Substitutions in a minibinder against a Sneathiella LysR-type protein

The target was an HTH lysR-type domain-containing protein from Sneathiella, and the sequence used may represent just one domain of it.

Target sequence: MANFRLAQLNTFAKVIELETFSATAEYFGVTQPAITIQISELEKALGVRVVERSSRRTKPTEAGKELLKHVVKIDAAISKMLAGMEKHRGDVGK

The site lay across target helices and adjoining loops, with a partly hydrophobic centre bordered by polar and charged residues. The binder was a 65-residue helical miniprotein.

Starting binder sequence: MTDEEADDIKDAFDLVFLDVMNSDGDDGDEKVKALAAATAGLIELSKDNPKLQDYFKEMYDILKS

The two are predicted to dock like this:
Amino acid sequence: MANFRLAQLNTFAKVIELETFSATAEYFGVTQPAITIQISELEKALGVRVVERSSRRTKPTEAGKELLKHVVKIDAAISKMLAGMEKHRGDVGK
Amino acid sequence: MTDEEADDIKDAFDLVFLDVMNSDGDDGDEKVKALAAATAGLIELSKDNPKLQDYFKEMYDILKS
């Protein structure tokens, strides 16, 4: 089983959305190498490149496009889970 | 050097870094050593831009680890 972290998926999706590593580092409030190593580690864990090497704007590979579809579904599932948990905060036995 | 020009340099270097770090072929270790050596030179060449120099220093530490 691939050994990756959810944070790495979120970083990948944001790198593609913001089109540069520099903008992504600014978004997360971390150093740019911290973003770059997260992408490197994700690719090693998946055994596949997800970011194109040939473009100044960060673009997904074909595998990266597929991964993005799954990241969207994962994020939606997490959001639904968190919304469901909200009704239990301060719960009086429901 | 403008912040935009420095960001462009860092963004370009990130792609080289990813290419080298995921180069698990026969010459992967030599590529890492070569990039580390080039990065050490870039630390010196960027001494008048502290943010860019700090970026190269951090990348160097990763390449050496």
């Amino acid at each position: 089983m691939a050994n990756f972290r959810l944070a790495q998926l979120n970083t990948f999706a944001k790198v593609i959305e913001l089109e540069t590593f520099s903008a992504t580092a600014e978004y997360f409030g971390v150093t740019q190498p911290a973003i770059t190593i997260q992408i490197s580690e994700l690719e090693k864990a998946l055994g596949v490149r997800v970011v194109e090497r040939s473009s100044r704007r960060t673009k997904p590979t074909e595998a990266g496009k597929e991964l993005l579809k799954h990241v969207v579904k994962i994020d939606a599932a997490i959001s639904k889970m968190l919304a469901g948990m909200e009704k239990h905060r301060g719960d009086v036995g429901k | 050097m403008t912040d935009e020009e420095a960001d462009d340099i860092k963004d370009a270097f990130d792609l080289v870094f990813l290419d080298v770090m995921n180069s698990d072929g026969d010459d992967g270790d030599e590529k890492v050593k070569a990039l580390a050596a080039a990065t050490a030179g870039l630390i010196e060449l960027s001494k008048d831009n502290p943010k860019l120099q700090d970026y190269f220093k951090e990348m160097y530490d990763i390449l050496k680890s």

In the starting model, binder helix 1 ran from target S22 and Q32, across F21 and T36, to E43, R49 and R53. Binder helix 3 met the target around T31 and P33. All structures and outcomes here come from computation, not from measurement. Each variant was made from and compared with the current lead, initially the starting design, and substitutions always refer to the binder.

D7G/L15P/N22G ranked far worse. Binder D7 had rested against target S22, L15 had only grazed the site, and N22 had hydrogen-bonded to target E43 and touched K44. The variant could not be placed reliably on the target. A proline and two glycines may have destabilized helix 1, though their effects were not separated.

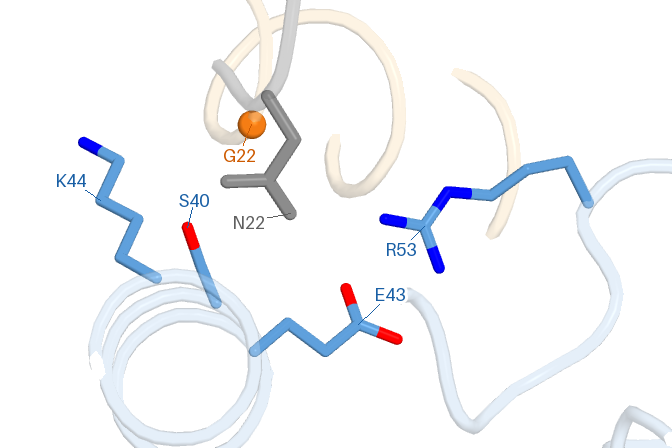
Binder N22G is shown near target S40, E43, K44 and R53, with the old side chain gray, the new one orange and target residues blue. Only one of the repeated predictions is pictured each time, with dashes for its possible hydrogen bonds; the description keeps to bonds found in a majority of the models.

D19G/N22P/E58R was predicted to bind much more weakly. The binder lost the salt bridge from D19 to target R49, along with the hydrogen bonds from N22 to target E43 and from E58 to target T31. Its new R58 still lay against target T31 and P33, but G19 and P22 hardly reached the surface. Lost polar contacts and a less stable helix could both have contributed.

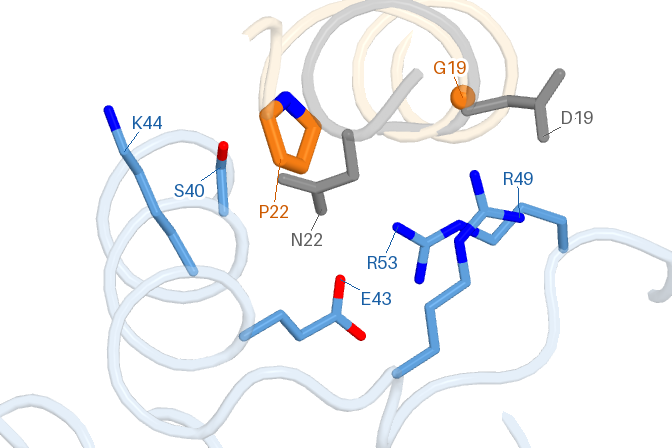
Binder N22P and D19G are shown with target S40, E43, K44, R49 and R53.

For L15I/N22H/A38I, the predicted effect was negative. Binder I15 gained packing against target R53, while H22 touched target E43, V48 and R49 without the former hydrogen bond. Binder residue 38, on helix 2, had no lasting target contact in either form, and binder D11 lost its contact with target T20. The added packing apparently did not offset the costs.

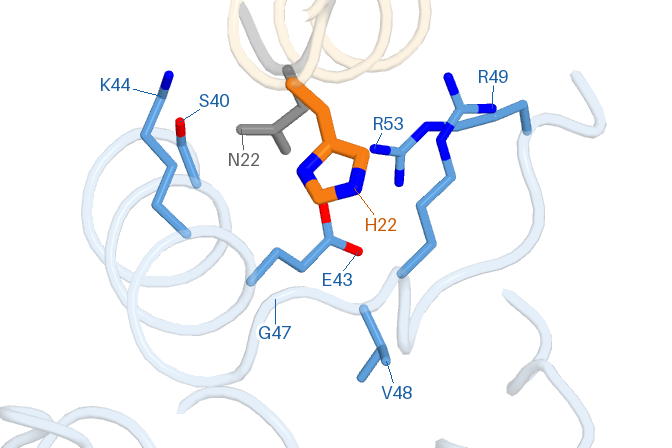
Binder N22H appears beside target E43, K44, V48 and R49.

E58N alone was predicted to impair binding severely. The glutamate on binder helix 3 had hydrogen-bonded to target T31 and leaned on P33, and with asparagine no dependable binding arrangement emerged. The shorter, neutral side chain probably could not reproduce the carboxylate's interaction with the threonine.

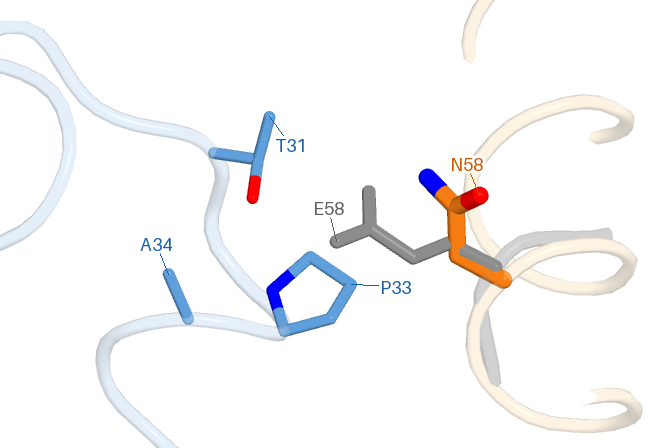
Binder E58N is drawn with target T31, P33 and A34.

With L18E, predicted affinity was far lower. Binder L18 had occupied the centre of the site among target F21, T36, I39, S40 and R53, with a backbone hydrogen bond to R53. The variant's placement was uncertain. Burying a carboxylate in this partly hydrophobic patch would probably cost more in lost hydration than the nearby arginine could repay.

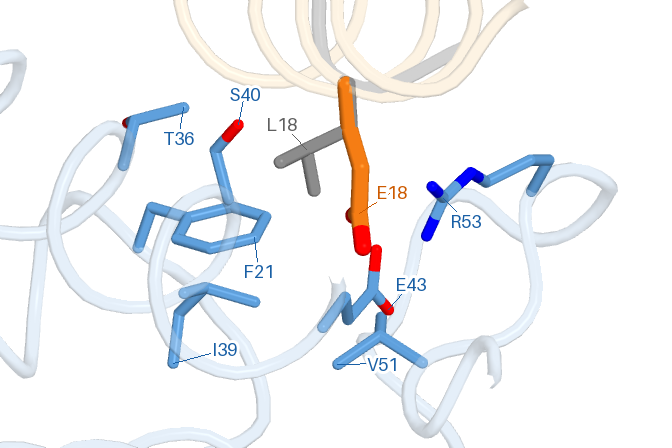
Binder L18E, overlaid on the earlier design's pose, is shown among target F21, T36, I39, S40 and R53.

K10M ranked better and became the current lead. The lysine on binder helix 1 had packed against target Q32, whereas the methionine only brushed it, so the contacts at this position do not explain the gain. Removing a positive charge near an arginine-rich site is one possible reason.

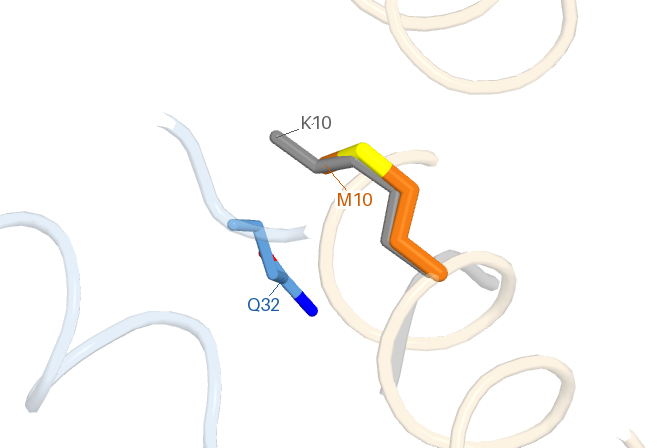
Binder K10M is shown next to target Q32.

L15Q/D19R/M59E ranked far below the current lead. In that lead, binder L15 and D19 both lay against target R53, D19 paired with target R49, and binder M59 covered target P33 and T36. The variant gave no trustworthy complex. An arginine at binder position 19 could have repelled the target's arginines, while the other substitutions put polar groups where hydrophobic ones had packed.

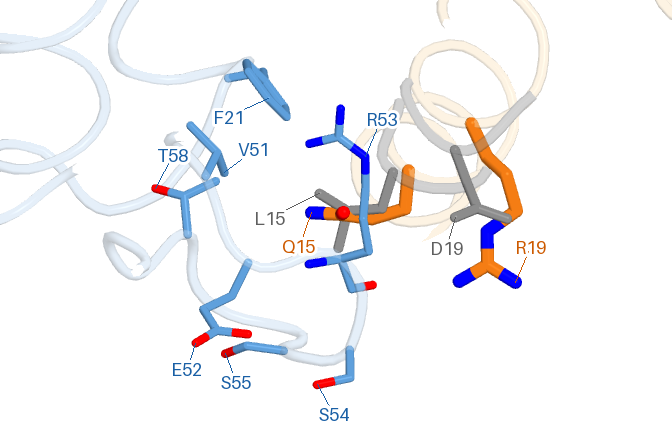
Binder L15Q and D19R appear with target F21, V51, E52, R53 and S55.

M59L was predicted to bind much more weakly. Unlike methionine, the leucine kept no consistent contact with target P33 or T36. Elsewhere, binder M21 gained a backbone hydrogen bond to target K44 and binder N22 bonded to target S40, but binder D14 and L18 lost their packing against target T36 and F21, respectively. Leucine's shorter, branched shape may have shifted the binder away from its central contacts.

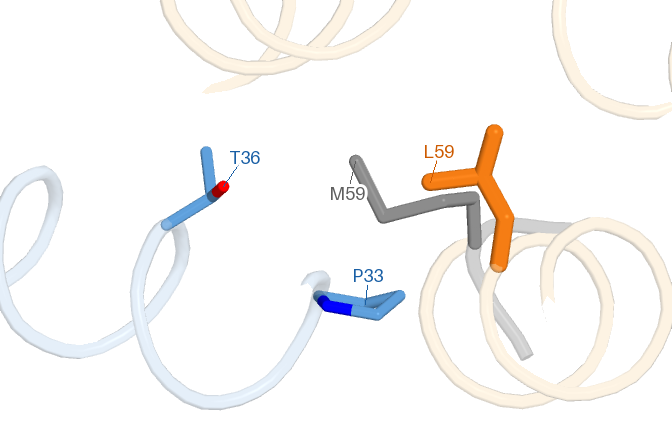
Binder M59L is drawn beside target P33 and T36.

The predicted effect of Y55F/E58A/M59N was strongly negative. Binder Y55, E58 and M59 had together surrounded target P33, also reaching target Q32, T31 and T36, respectively. The substitutions removed a hydroxyl, a carboxylate and a flexible hydrophobic side chain, and the binder's position became unreliable. Since single substitutions at 58 and 59 had already been costly, this said little about Y55F itself.

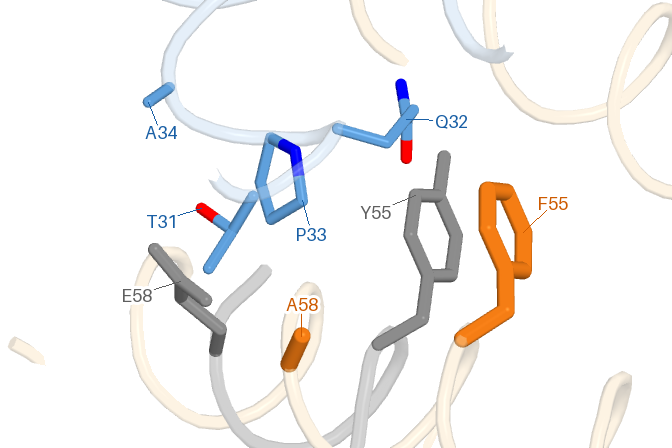
Binder E58A and Y55F are shown with target T31, Q32, P33 and A34.

D14S/L15R/L18A had far lower predicted affinity. Binder D14 had hydrogen-bonded to target Q32 and T36, L15 had touched target R53, and L18 had filled the central patch. No convincing arrangement was found for the variant. Serine and alanine were plausibly too small to preserve those interactions, and the new arginine would have brought a like charge near target R53.

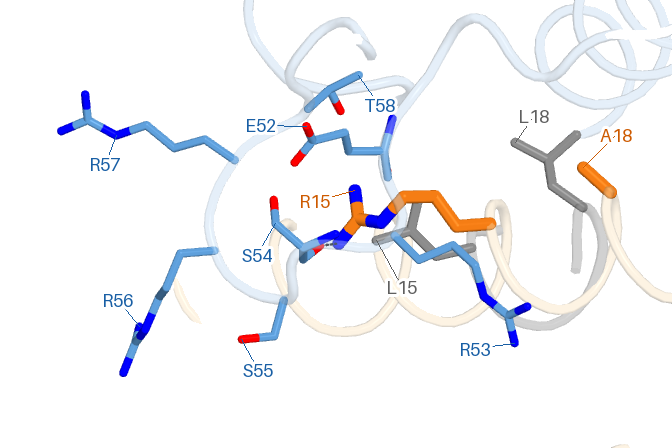
Binder L15R and L18A appear beside the target stretch from E52 to T58.

D14G/D19G/E58R was predicted to impair binding greatly. The binder gave up its hydrogen bonds from D14 to target Q32 and T36, its salt bridge to target R49 and its hydrogen bond to target T31. Binder M10 gained a backbone hydrogen bond to target Q32 and binder L15 reached target F21, but packing was lost at target T20, I37 and T36. The result suggested that these acidic side chains mattered as a group, although the glycines may also have loosened helix 1.

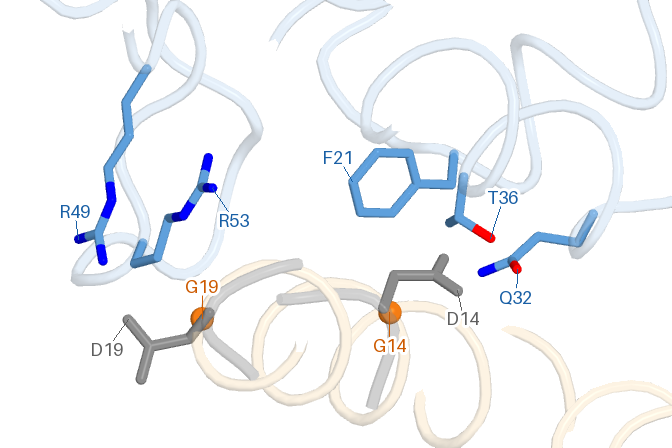
Binder D14G and D19G are drawn with target F21, Q32, T36, R49 and R53.

D7N/N22F/E30L was predicted to bind more tightly, and all three substitutions joined K10M in the current lead. Binder F22 exchanged the hydrogen bond to target E43 for packing across target E43, G47, V48 and R49. An aromatic ring can cover loop backbone and the aliphatic parts of charged side chains, which made it the likeliest contributor, though this variant did not isolate it. Binder N7 touched target S22 as D7 had, and binder residue 30 remained without a stable target contact.

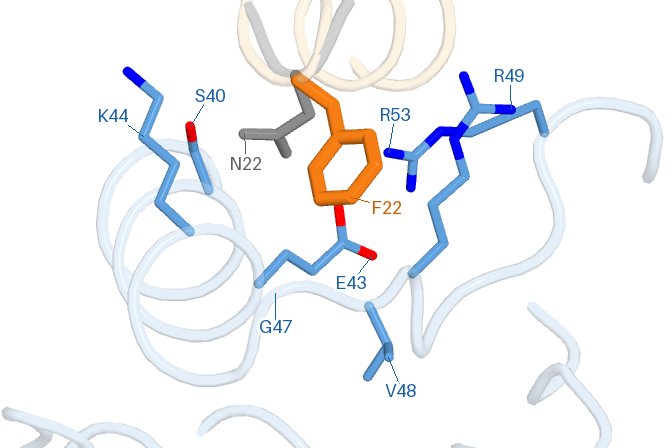
Binder N22F is shown among target E43, K44, G47, V48 and R49.

D11H ranked far worse. Binder D11 had touched target T20 and hydrogen-bonded to target Q32 and to both the backbone and side chain of target S22. With histidine, the complex could not be modelled with confidence. A compact carboxylate can accept several hydrogen bonds at once, a geometry the bulkier ring probably could not match.

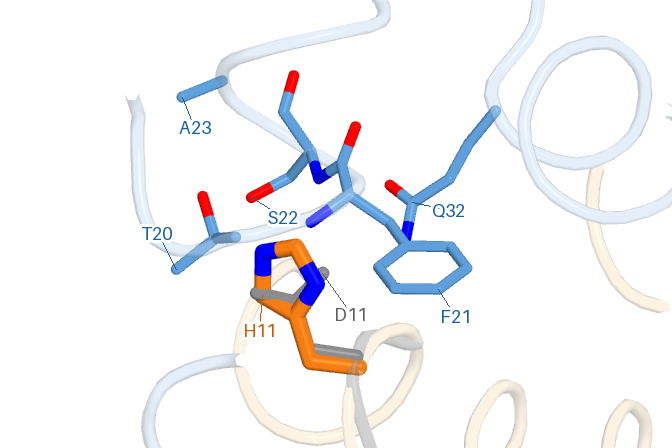
Binder D11H, placed on the earlier design's pose, is shown with target T20, F21, S22, A23 and Q32.

F22N lowered predicted affinity. The restored asparagine hydrogen-bonded to target E43 and touched K44, but no longer covered target G47, V48 and R49. Because binder N7 and L30 stayed in place, this reversal showed that F22 itself contributed to the current lead's rank, presumably through its broader packing.

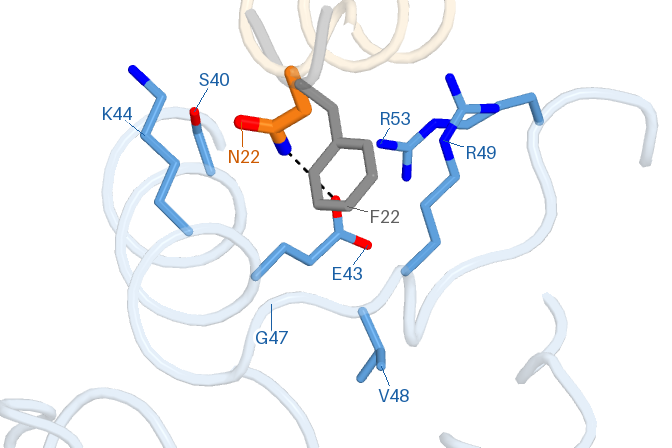
Binder F22N appears with target E43, K44, G47, V48 and R49.

F22H was predicted to bind more weakly. Histidine kept the contacts with target V48 and R49 but not those with E43 and G47, and binder L15 lost its packing against target R53. A ring alone therefore seemed insufficient, with the larger, less polar phenylalanine better suited to this surface.

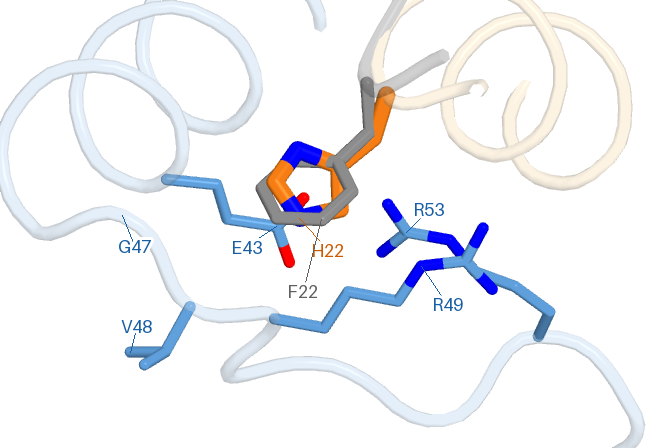
Binder F22H is drawn beside target E43, G47, V48, R49 and R53.

For N7T/D11L/Y55S, the predicted effect was strongly negative. Binder N7 had touched target S22, D11 had hydrogen-bonded to target S22 and Q32, and Y55 had lain over target Q32 and P33. The variant had no well-defined placement. Leucine's side chain cannot hydrogen-bond and serine covers much less surface than tyrosine, so either loss could have mattered.

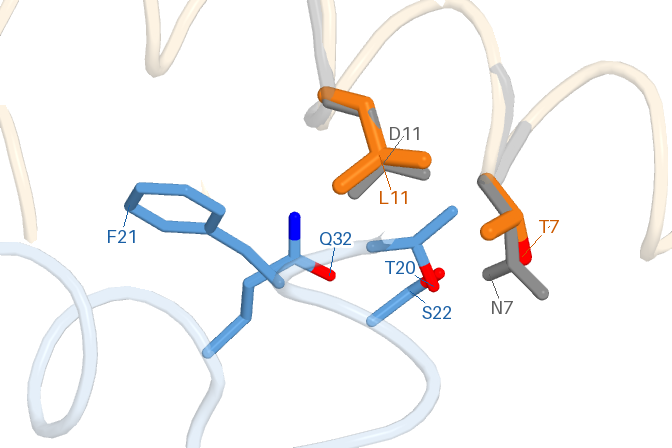
Binder D11L and N7T, superimposed on the earlier design's pose, are shown with target T20, F21, S22 and Q32.

L15S/F17L/L18R ranked far worse than the current lead. Binder L15 had rested on target R53, F17 on target T36 and I37, and L18 in the central patch. No reliable complex was obtained. As with L18E, a charge at binder position 18 was a likely liability, but the smaller side chains at 15 and 17 may have added to it.

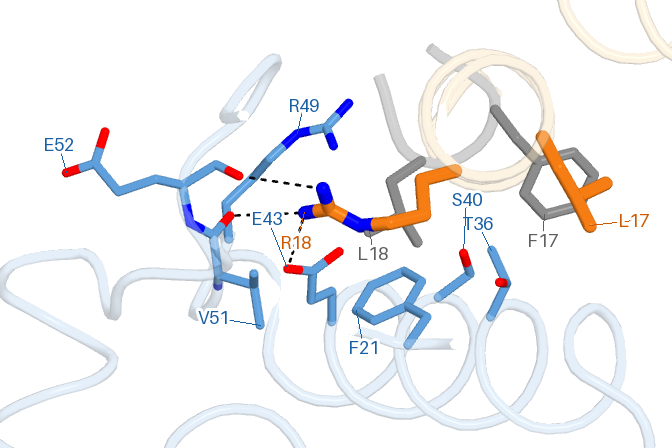
Binder L18R and F17L appear with target F21, T36, S40, E43 and R49.

The best design overall carried D7N/K10M/N22F/E30L. It ranked far better than the starting design, and its interface was predicted with confidence.

Final binder sequence: MTDEEANDIMDAFDLVFLDVMFSDGDDGDLKVKALAAATAGLIELSKDNPKLQDYFKEMYDILKS

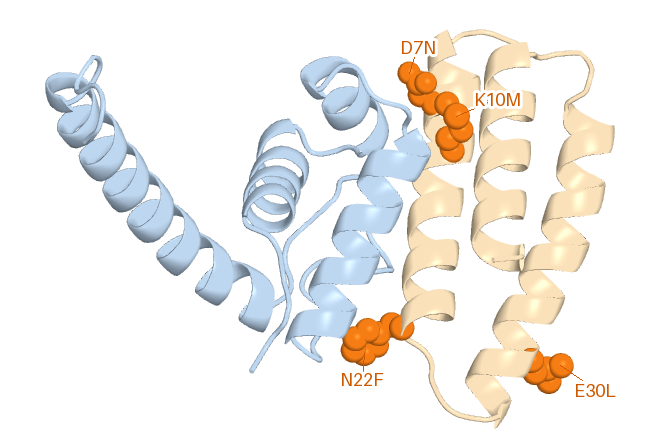
The whole final complex is shown with the target pale blue, the binder pale orange and the side chains that differ from the start as orange spheres.

The predictions favored a hydrophobic centre flanked by well-placed acidic side chains. On binder helix 1, that meant leucine at 18 against target F21, T36 and I39, aspartate at 11 for the hydrogen bonds to target S22 and Q32, and phenylalanine rather than asparagine or histidine at 22, over the target's G47 to R49 loop. On helix 3, it meant glutamate at 58 to reach target T31 and methionine at 59 against target P33 and T36. Single substitutions supported each of these preferences, as well as methionine over lysine at the peripheral binder position 10.

Binder D14 and D19 supplied further hydrogen bonds and the salt bridge to target R49, while binder L15, F17 and Y55 added packing. These were changed only in combination, so their individual importance is less certain. The predictions argued against a charge at position 18, against replacing the acidic residues at 11 and 58, and, on the evidence of combined substitutions, against glycine or proline along helix 1. They also favored preserving side-chain length and shape around target P33, where even leucine in place of binder M59 carried a large predicted cost.